The target is thioredoxin from Mycoplasmatota.

Target sequence: MTVINSSQEFKKTLEENERVLVDFYADWCGPCKMMAPLFEQASKEVTGVTFAKLNVDVVAEVAQEFQIFSIPTTIAFLKGKMVGQPTPGFMPKEQIIKLANTLKSE

Starting nanobody, numbered sequentially along the chain: EVQLVESGGGLVQPGGSLRLSCAASGRTFSVPIMGWYRQAPGKGRELVAGILVKSGVTGYADSVKGRFTISRDNAKNTLYLQMNSLRPEDTAVYYCAFKTPDEGSELGEFPVYWGQGTLVTVSS

Predicted structure:
């Protein structure tokens, strides 16, 4: 699990990893707290995808770039570009895995 | 008990402007997420604009981006929506919403307090 603590770290994470799944969260967010262990479990079950976390109160610049005003929100990146649309709301582990696996499709 | 009261709606010509206000009354609490929604006759309720209070991150529906601005009074639990360049399709009842922290965790969603709505009519 990669923790992104700055805009620079966000850019570096996308540059260094072909397939990235980012969980946008905040410490005050109840649904985020419920999803966190499921996101962690998914990261151990899916290979070839980098799972990252970004606290919107720490890295507000990136959260604003993607207009993250609903949390949790999950965004998938392939070769540094967002794939599809942000996925707002809580996701069970199977949906997190399914979303991560879409990055592995050709 | 928290009650939200919207104000500032009314009749305005196309191209005009209105400023909506949403005042909270009742118990003081930290509200991390605030937003404006609207519902046109015969349609579902749709998100117009939202704000994360602590970070200041804002978001807008594509249909209003560049025309509407969400803001809040940092000293009070008062939410605003500045609506410029209004169009007939903006005609709707506008609702404010405050989402509370740490509730609804089993459902994966925040509980929402809604106001009663304020009517905006854009017509010649």

Everything said here about structure and binding comes from computational prediction, not measurement.

## Pro32 to glycine

Glycine in place of the binder's Pro32, in CDR1, gives a predicted gain. Proline rests against the target's Trp28, whereas glycine only grazes it. The binder's Val31 and Pro101 now reach that tryptophan, and its Leu52 picks up target Val56. Removing the rigid proline ring may let the surrounding loops settle closer. This variant becomes the working design.

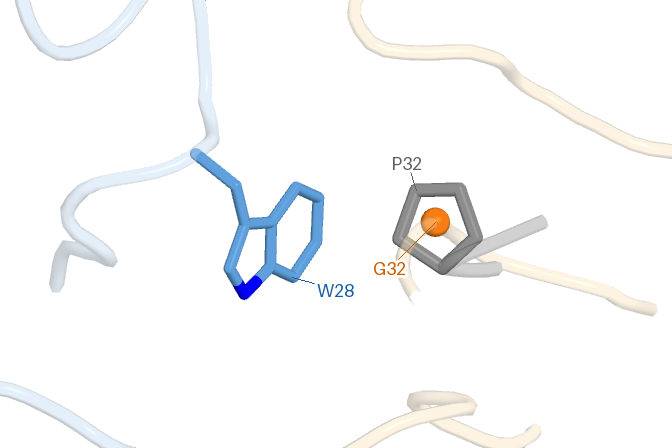
Glycine in place of Pro32 near target Trp28, with the old side chain gray, the new one orange and the target's residues blue. Here and below, any dashes link polar atoms that lie close in one sampled model; only those that persist from model to model count as bonds in the text.

## Leu52 to arginine

With arginine in place of Leu52, in CDR2, the binder ranks far worse. Leucine lies against the target's Val56 and Phe69, while the arginine variant has no reliably predicted binding arrangement. A long, charged side chain probably suits this nonpolar patch poorly.

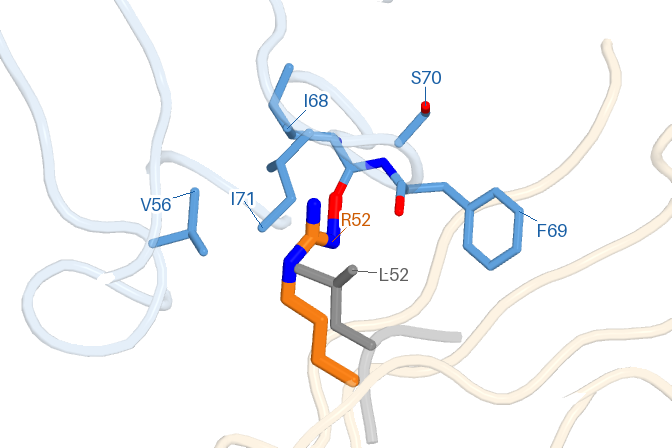
Arginine in place of Leu52, with target Val56, Ile68, Phe69, Ser70 and Ile71.

## Leu52 to alanine

Alanine in place of the binder's Leu52 also brings a large predicted loss, and again the complex cannot be modelled with confidence. Alanine is nonpolar but probably too short to bridge target Val56 and Phe69. Both replacements suggest a need for leucine's hydrophobic bulk, and it stays.

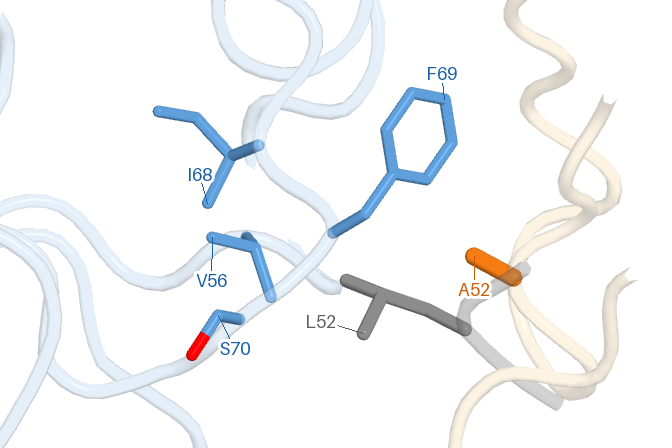
Alanine in place of Leu52, with target Val56, Ile68, Phe69 and Ser70.

## Pro111 to leucine

Leucine in place of the binder's Pro111, in CDR3, is expected to enhance affinity. Neither residue touches the target consistently, so the contacts do not explain the result, though a freer backbone might help. Leu111 joins Gly32 in the working design.

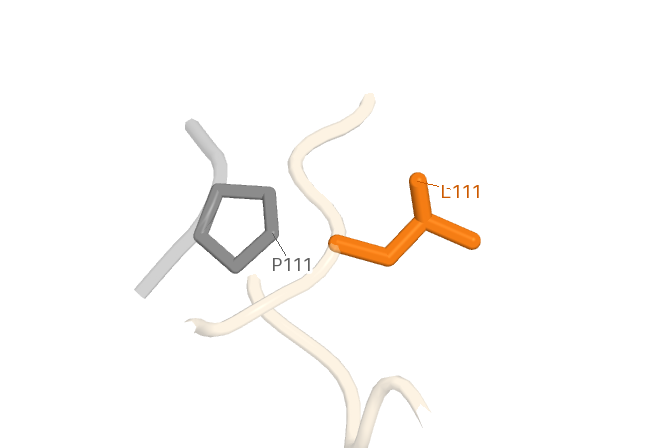
Leucine in place of Pro111, with no target residue near enough to draw.

## Pro101 to aspartate

The variant with aspartate in place of Pro101, in CDR3, ranks lower. Both residues contact target Trp28, but a charged carboxylate is probably a poorer partner for the indole than proline's nonpolar ring. Elsewhere, the binder's Phe110 gains target Ile71 and its Val57 loses target Ile68. Proline is kept.

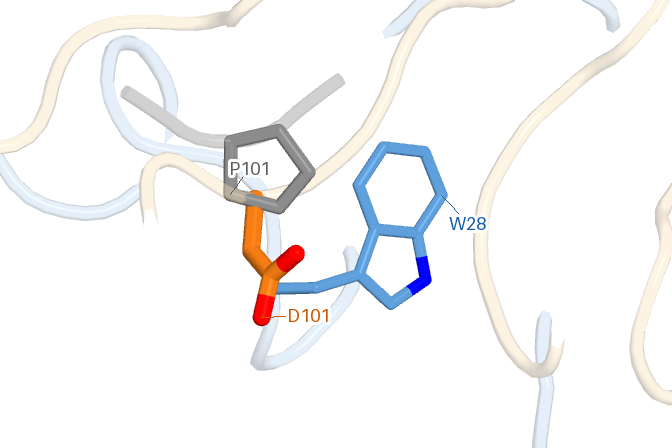
Aspartate in place of Pro101, beside target Trp28.

## Gly32 to proline

Proline in place of the binder's Gly32, restoring the starting residue, is inferior by the score. It recovers its own contact with target Trp28, but the binder's Val31 and Pro101 lose theirs. This mirrors the earlier exchange and suggests that those two contacts are worth more.

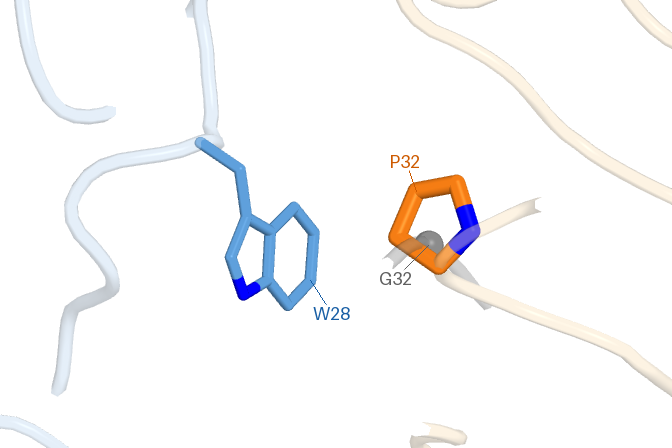
Proline in place of Gly32, beside target Trp28.

## Phe110 to leucine

A large predicted loss follows from leucine in place of Phe110, in CDR3. Leucine meets the same target residues, Trp28, Cys29 and Pro31, but the wider interface shifts. The binder's Ile33 gains target Phe69, and its Gly108 forms a backbone hydrogen bond with target Gly30. In CDR2, however, Leu52 loses target Val56, and Val57 loses target Ala63 and Ile68. The broad aromatic ring may help seat the whole binder.

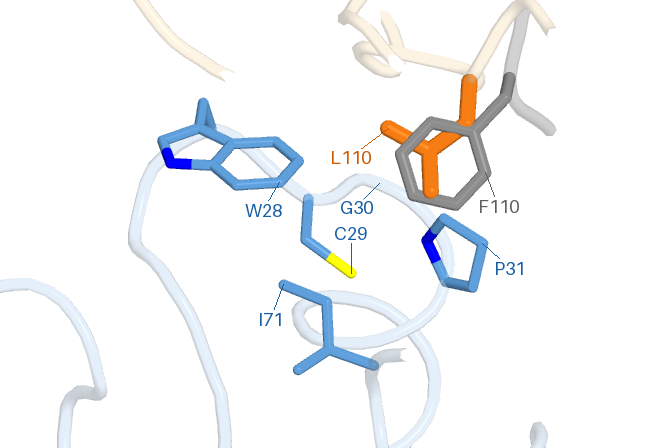
Leucine in place of Phe110, with target Trp28, Cys29, Gly30, Pro31 and Ile71.

## Gly108 to phenylalanine

Phenylalanine in place of the binder's Gly108, in CDR3, leaves the ranking essentially unchanged. Glycine only skims target Gly30, Pro31 and Met34, while the ring lies against Gly30, Lys33 and Met34. Fuller contact brings no evident advantage here, and the working design keeps glycine.

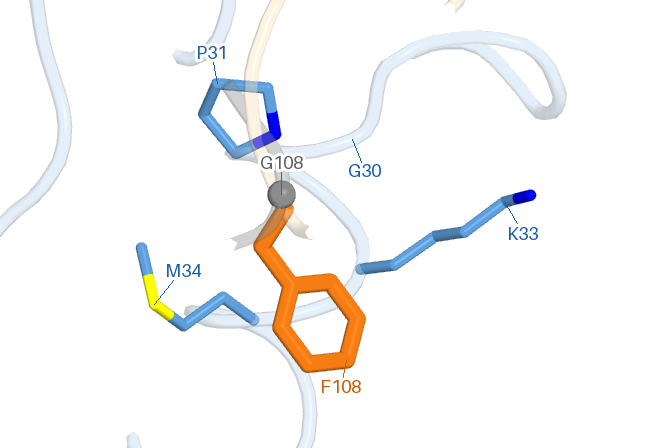
Phenylalanine in place of Gly108, with target Gly30, Pro31, Lys33 and Met34.

## Gly50 to leucine

Leucine in place of Gly50, in CDR2, is expected to reduce affinity sharply. It turns glycine's marginal contact with target Phe69 into a full one, and the binder's Ser55 reaches target Asp57. Yet the binder's Val57 loses target Ile68. The added side chain may occupy room that the target needs for a close approach.

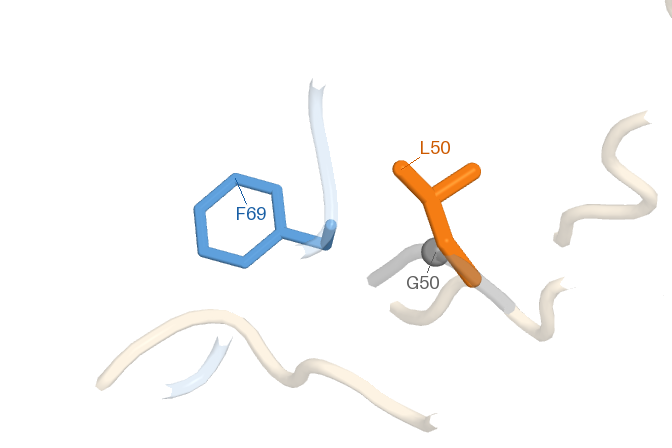
Leucine in place of Gly50, beside target Phe69.

## Gly32 to aspartate

With aspartate in place of Gly32, the binder ranks far lower. Like proline, aspartate contacts target Trp28 while the binder's Val31 and Pro101 lose it. A side chain here seems to obstruct its neighbours, and a charge against the indole may add to the cost.

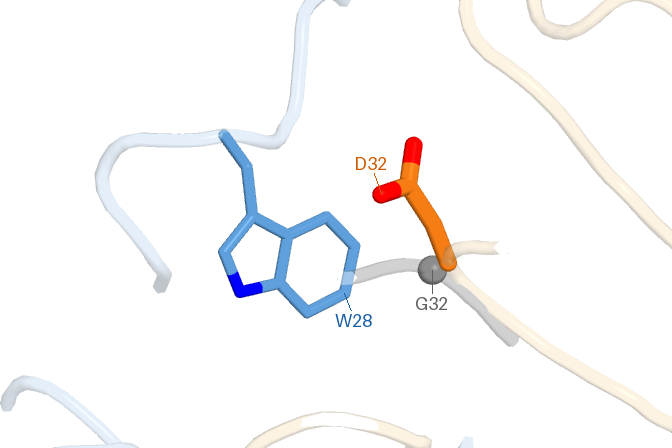
Aspartate in place of Gly32, beside target Trp28.

## Phe110 to histidine

Histidine in place of the binder's Phe110 ranks far worse. Of phenylalanine's three target partners, it retains Pro31 and gives up Trp28 and Cys29. Histidine is aromatic but smaller and more polar, so this result and leucine's suggest that the position needs a large, mostly nonpolar ring.

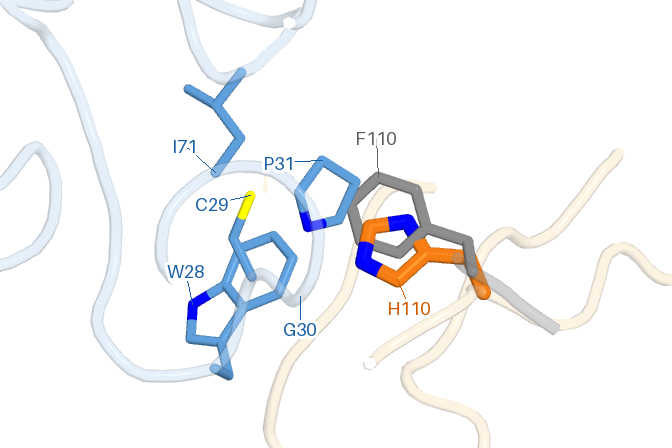
Histidine in place of Phe110, with target Trp28, Cys29, Gly30, Pro31 and Ile71.

## Gly50 to tyrosine

Tyrosine in place of the binder's Gly50 produces a large predicted loss. Where glycine hardly meets target Phe69, tyrosine spreads over Gln67, Ile68 and Phe69 and hydrogen-bonds to the Ile68 backbone. Meanwhile, the binder's Leu52 loses target Phe69 and its Val57 loses target Ile68. As with leucine, bulk here appears to displace more useful CDR2 contacts.

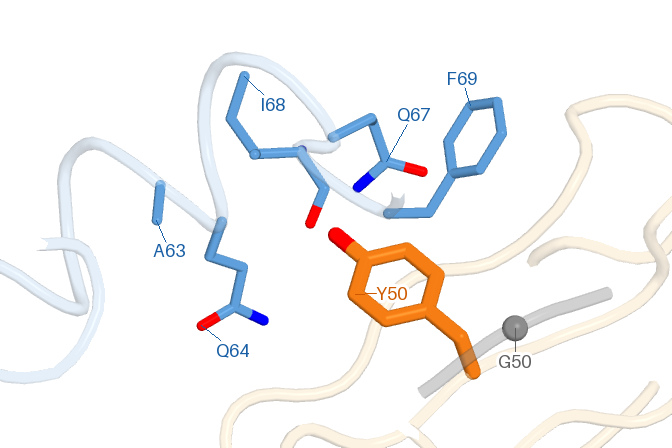
Tyrosine in place of Gly50, with target Ala63, Gln64, Gln67, Ile68 and Phe69.

## Gly104 to tyrosine

The variant with tyrosine in place of Gly104, in CDR3, ranks higher. Glycine has no persistent target contact, whereas tyrosine covers target Gly30, Pro31 and Met34, a largely nonpolar helical surface that plausibly suits a flat ring. The binder's Pro101 also gains a backbone hydrogen bond with target Gly30, although its Phe110 lets go of target Trp28 and Cys29. Tyr104 enters the working design alongside Gly32 and Leu111.

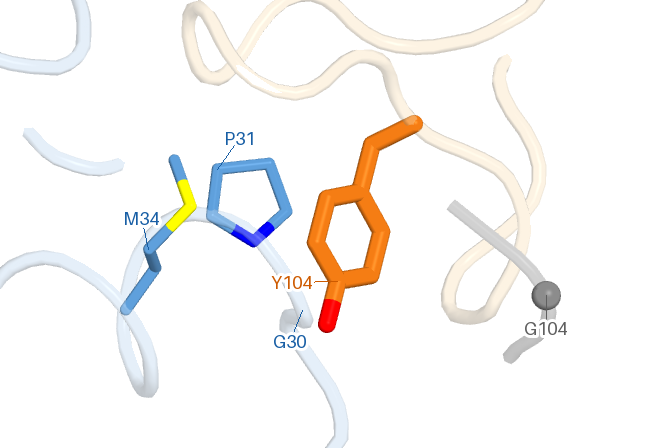
Tyrosine in place of Gly104, with target Gly30, Pro31 and Met34, and the old binder overlaid on the new pose.

## Gly108 to glutamate

Glutamate in place of the binder's Gly108 is expected to reduce affinity. Glycine now just brushes target Pro31, Met34 and Phe90, while glutamate contacts Gly30 and Lys33 and forms a salt bridge with the lysine. The binder's Phe110 regains target Trp28 and Cys29, but its Tyr104 loses target Gly30 and Pro31, and its Pro101 loses the backbone hydrogen bond. The salt bridge apparently does not compensate for this rearrangement, and glycine remains.

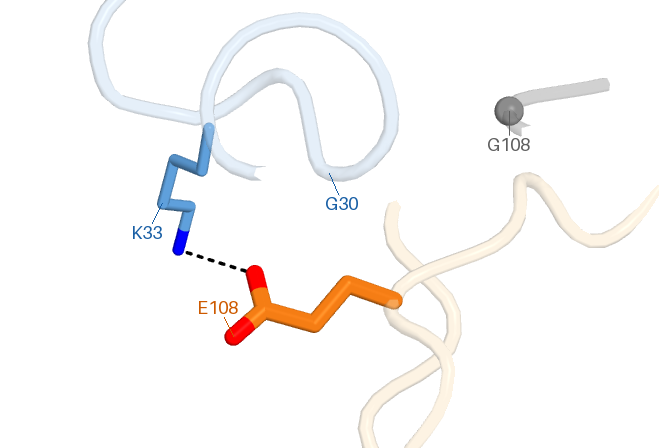
Glutamate in place of Gly108, with target Gly30 and Lys33, and the old binder overlaid on the new pose.

## Tyr104 to arginine

Arginine in place of the binder's Tyr104 ranks worse. Tyrosine's contacts with target Gly30, Pro31 and Met34 disappear, and arginine finds no stable substitute. The binder's Pro101 loses its hydrogen bond, and its Phe110 returns to target Trp28 and Cys29, much as with glycine at 104. This suggests that the ring's chemistry matters more than size alone.

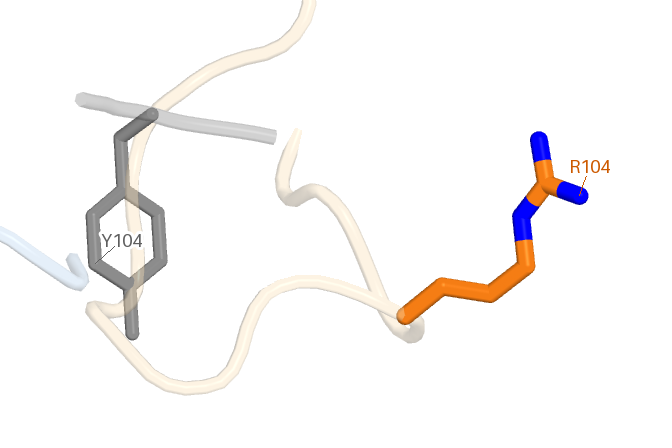
Arginine in place of Tyr104, with the old binder overlaid on the new pose and no target residue near enough to draw.

## Gly32 to tyrosine

Tyrosine in place of the binder's Gly32 is far inferior by the score. Glycine sits at the edge of contact with target Trp28, and with tyrosine no dependable pose emerges. Proline, aspartate and tyrosine all trail glycine, which points to a lack of room for a side chain.

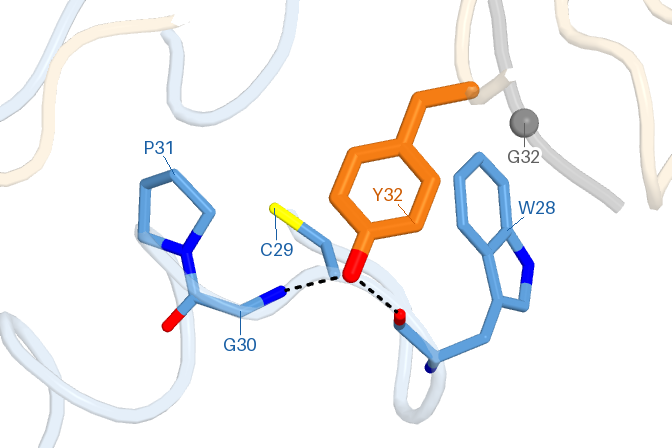
Tyrosine in place of Gly32, with target Trp28, Cys29, Gly30 and Pro31.

## Phe110 to tyrosine

With tyrosine in place of the binder's Phe110, predicted affinity is about the same. The ring keeps its contact with target Pro31 and adds a hydrogen bond to the backbone of target Ile71, which the binder's Leu52 now also reaches. Retaining the six-membered aromatic ring may be what matters, since the hydroxyl brings no clear benefit. Phenylalanine stays.

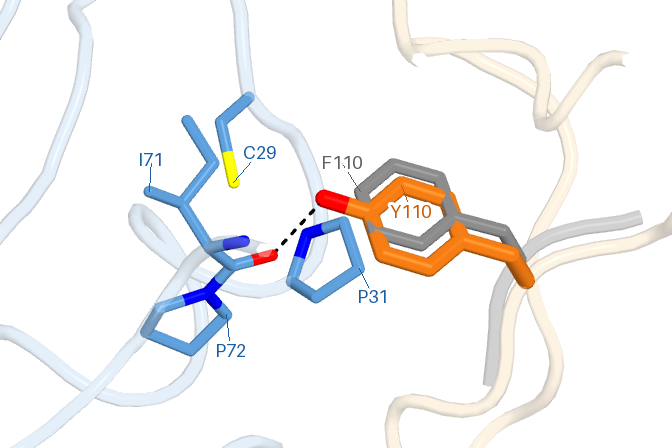
Tyrosine in place of Phe110, with target Cys29, Pro31, Ile71 and Pro72.

## What the predictions favor

The best design carries glycine in place of Pro32, tyrosine in place of Gly104 and leucine in place of Pro111. It ranks far better than the starting nanobody, and its interface is predicted with confidence.

Final sequence: EVQLVESGGGLVQPGGSLRLSCAASGRTFSVGIMGWYRQAPGKGRELVAGILVKSGVTGYADSVKGRFTISRDNAKNTLYLQMNSLRPEDTAVYYCAFKTPDEYSELGEFLVYWGQGTLVTVSS

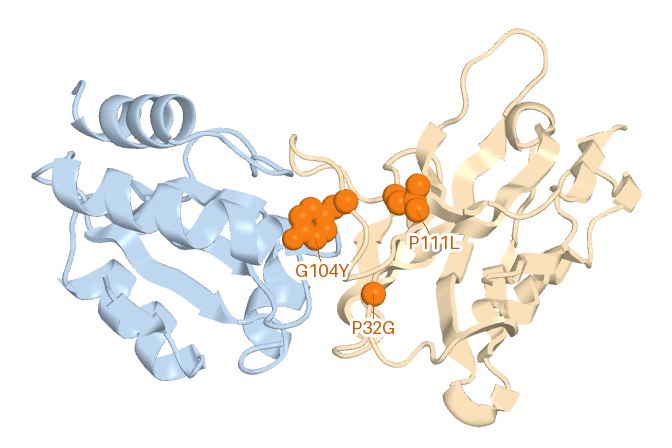
The final complex, with the target pale blue, the binder pale orange and the side chains that differ from the start as orange spheres.

The predictions favor mostly nonpolar coverage of two target regions. In the first, target Trp28 is met by the binder's Val31, Ile33 and Pro101, with glycine at 32 apparently making room. The adjoining target Gly30, Pro31 and Met34 suit tyrosine at binder position 104, accompanied by Pro101's backbone hydrogen bond. Binder position 110 favors phenylalanine or tyrosine against target Pro31. Leucine is preferred to proline at binder position 111, for reasons the contacts do not show.

In the second region, the binder's Leu52 supplies hydrophobic bulk against target Val56 and Phe69, with framework Leu47 also on Phe69 and glycine favored at 50. The binder's Val57 spans target Ala60, Ala63, Gln64 and Ile68, its Lys54 meets target Asp57, and its Thr58 makes a backbone hydrogen bond to target Gln64. Of this region's binder positions, only 50 and 52 are varied here.

On the binder, the predictions argue against bulk at 32 or 50, shrinking 52 or 110, and the charged replacements tried at 32, 52, 101, 104 and 108. A new contact, even a hydrogen bond or salt bridge, is best judged by what it costs the neighbouring residues.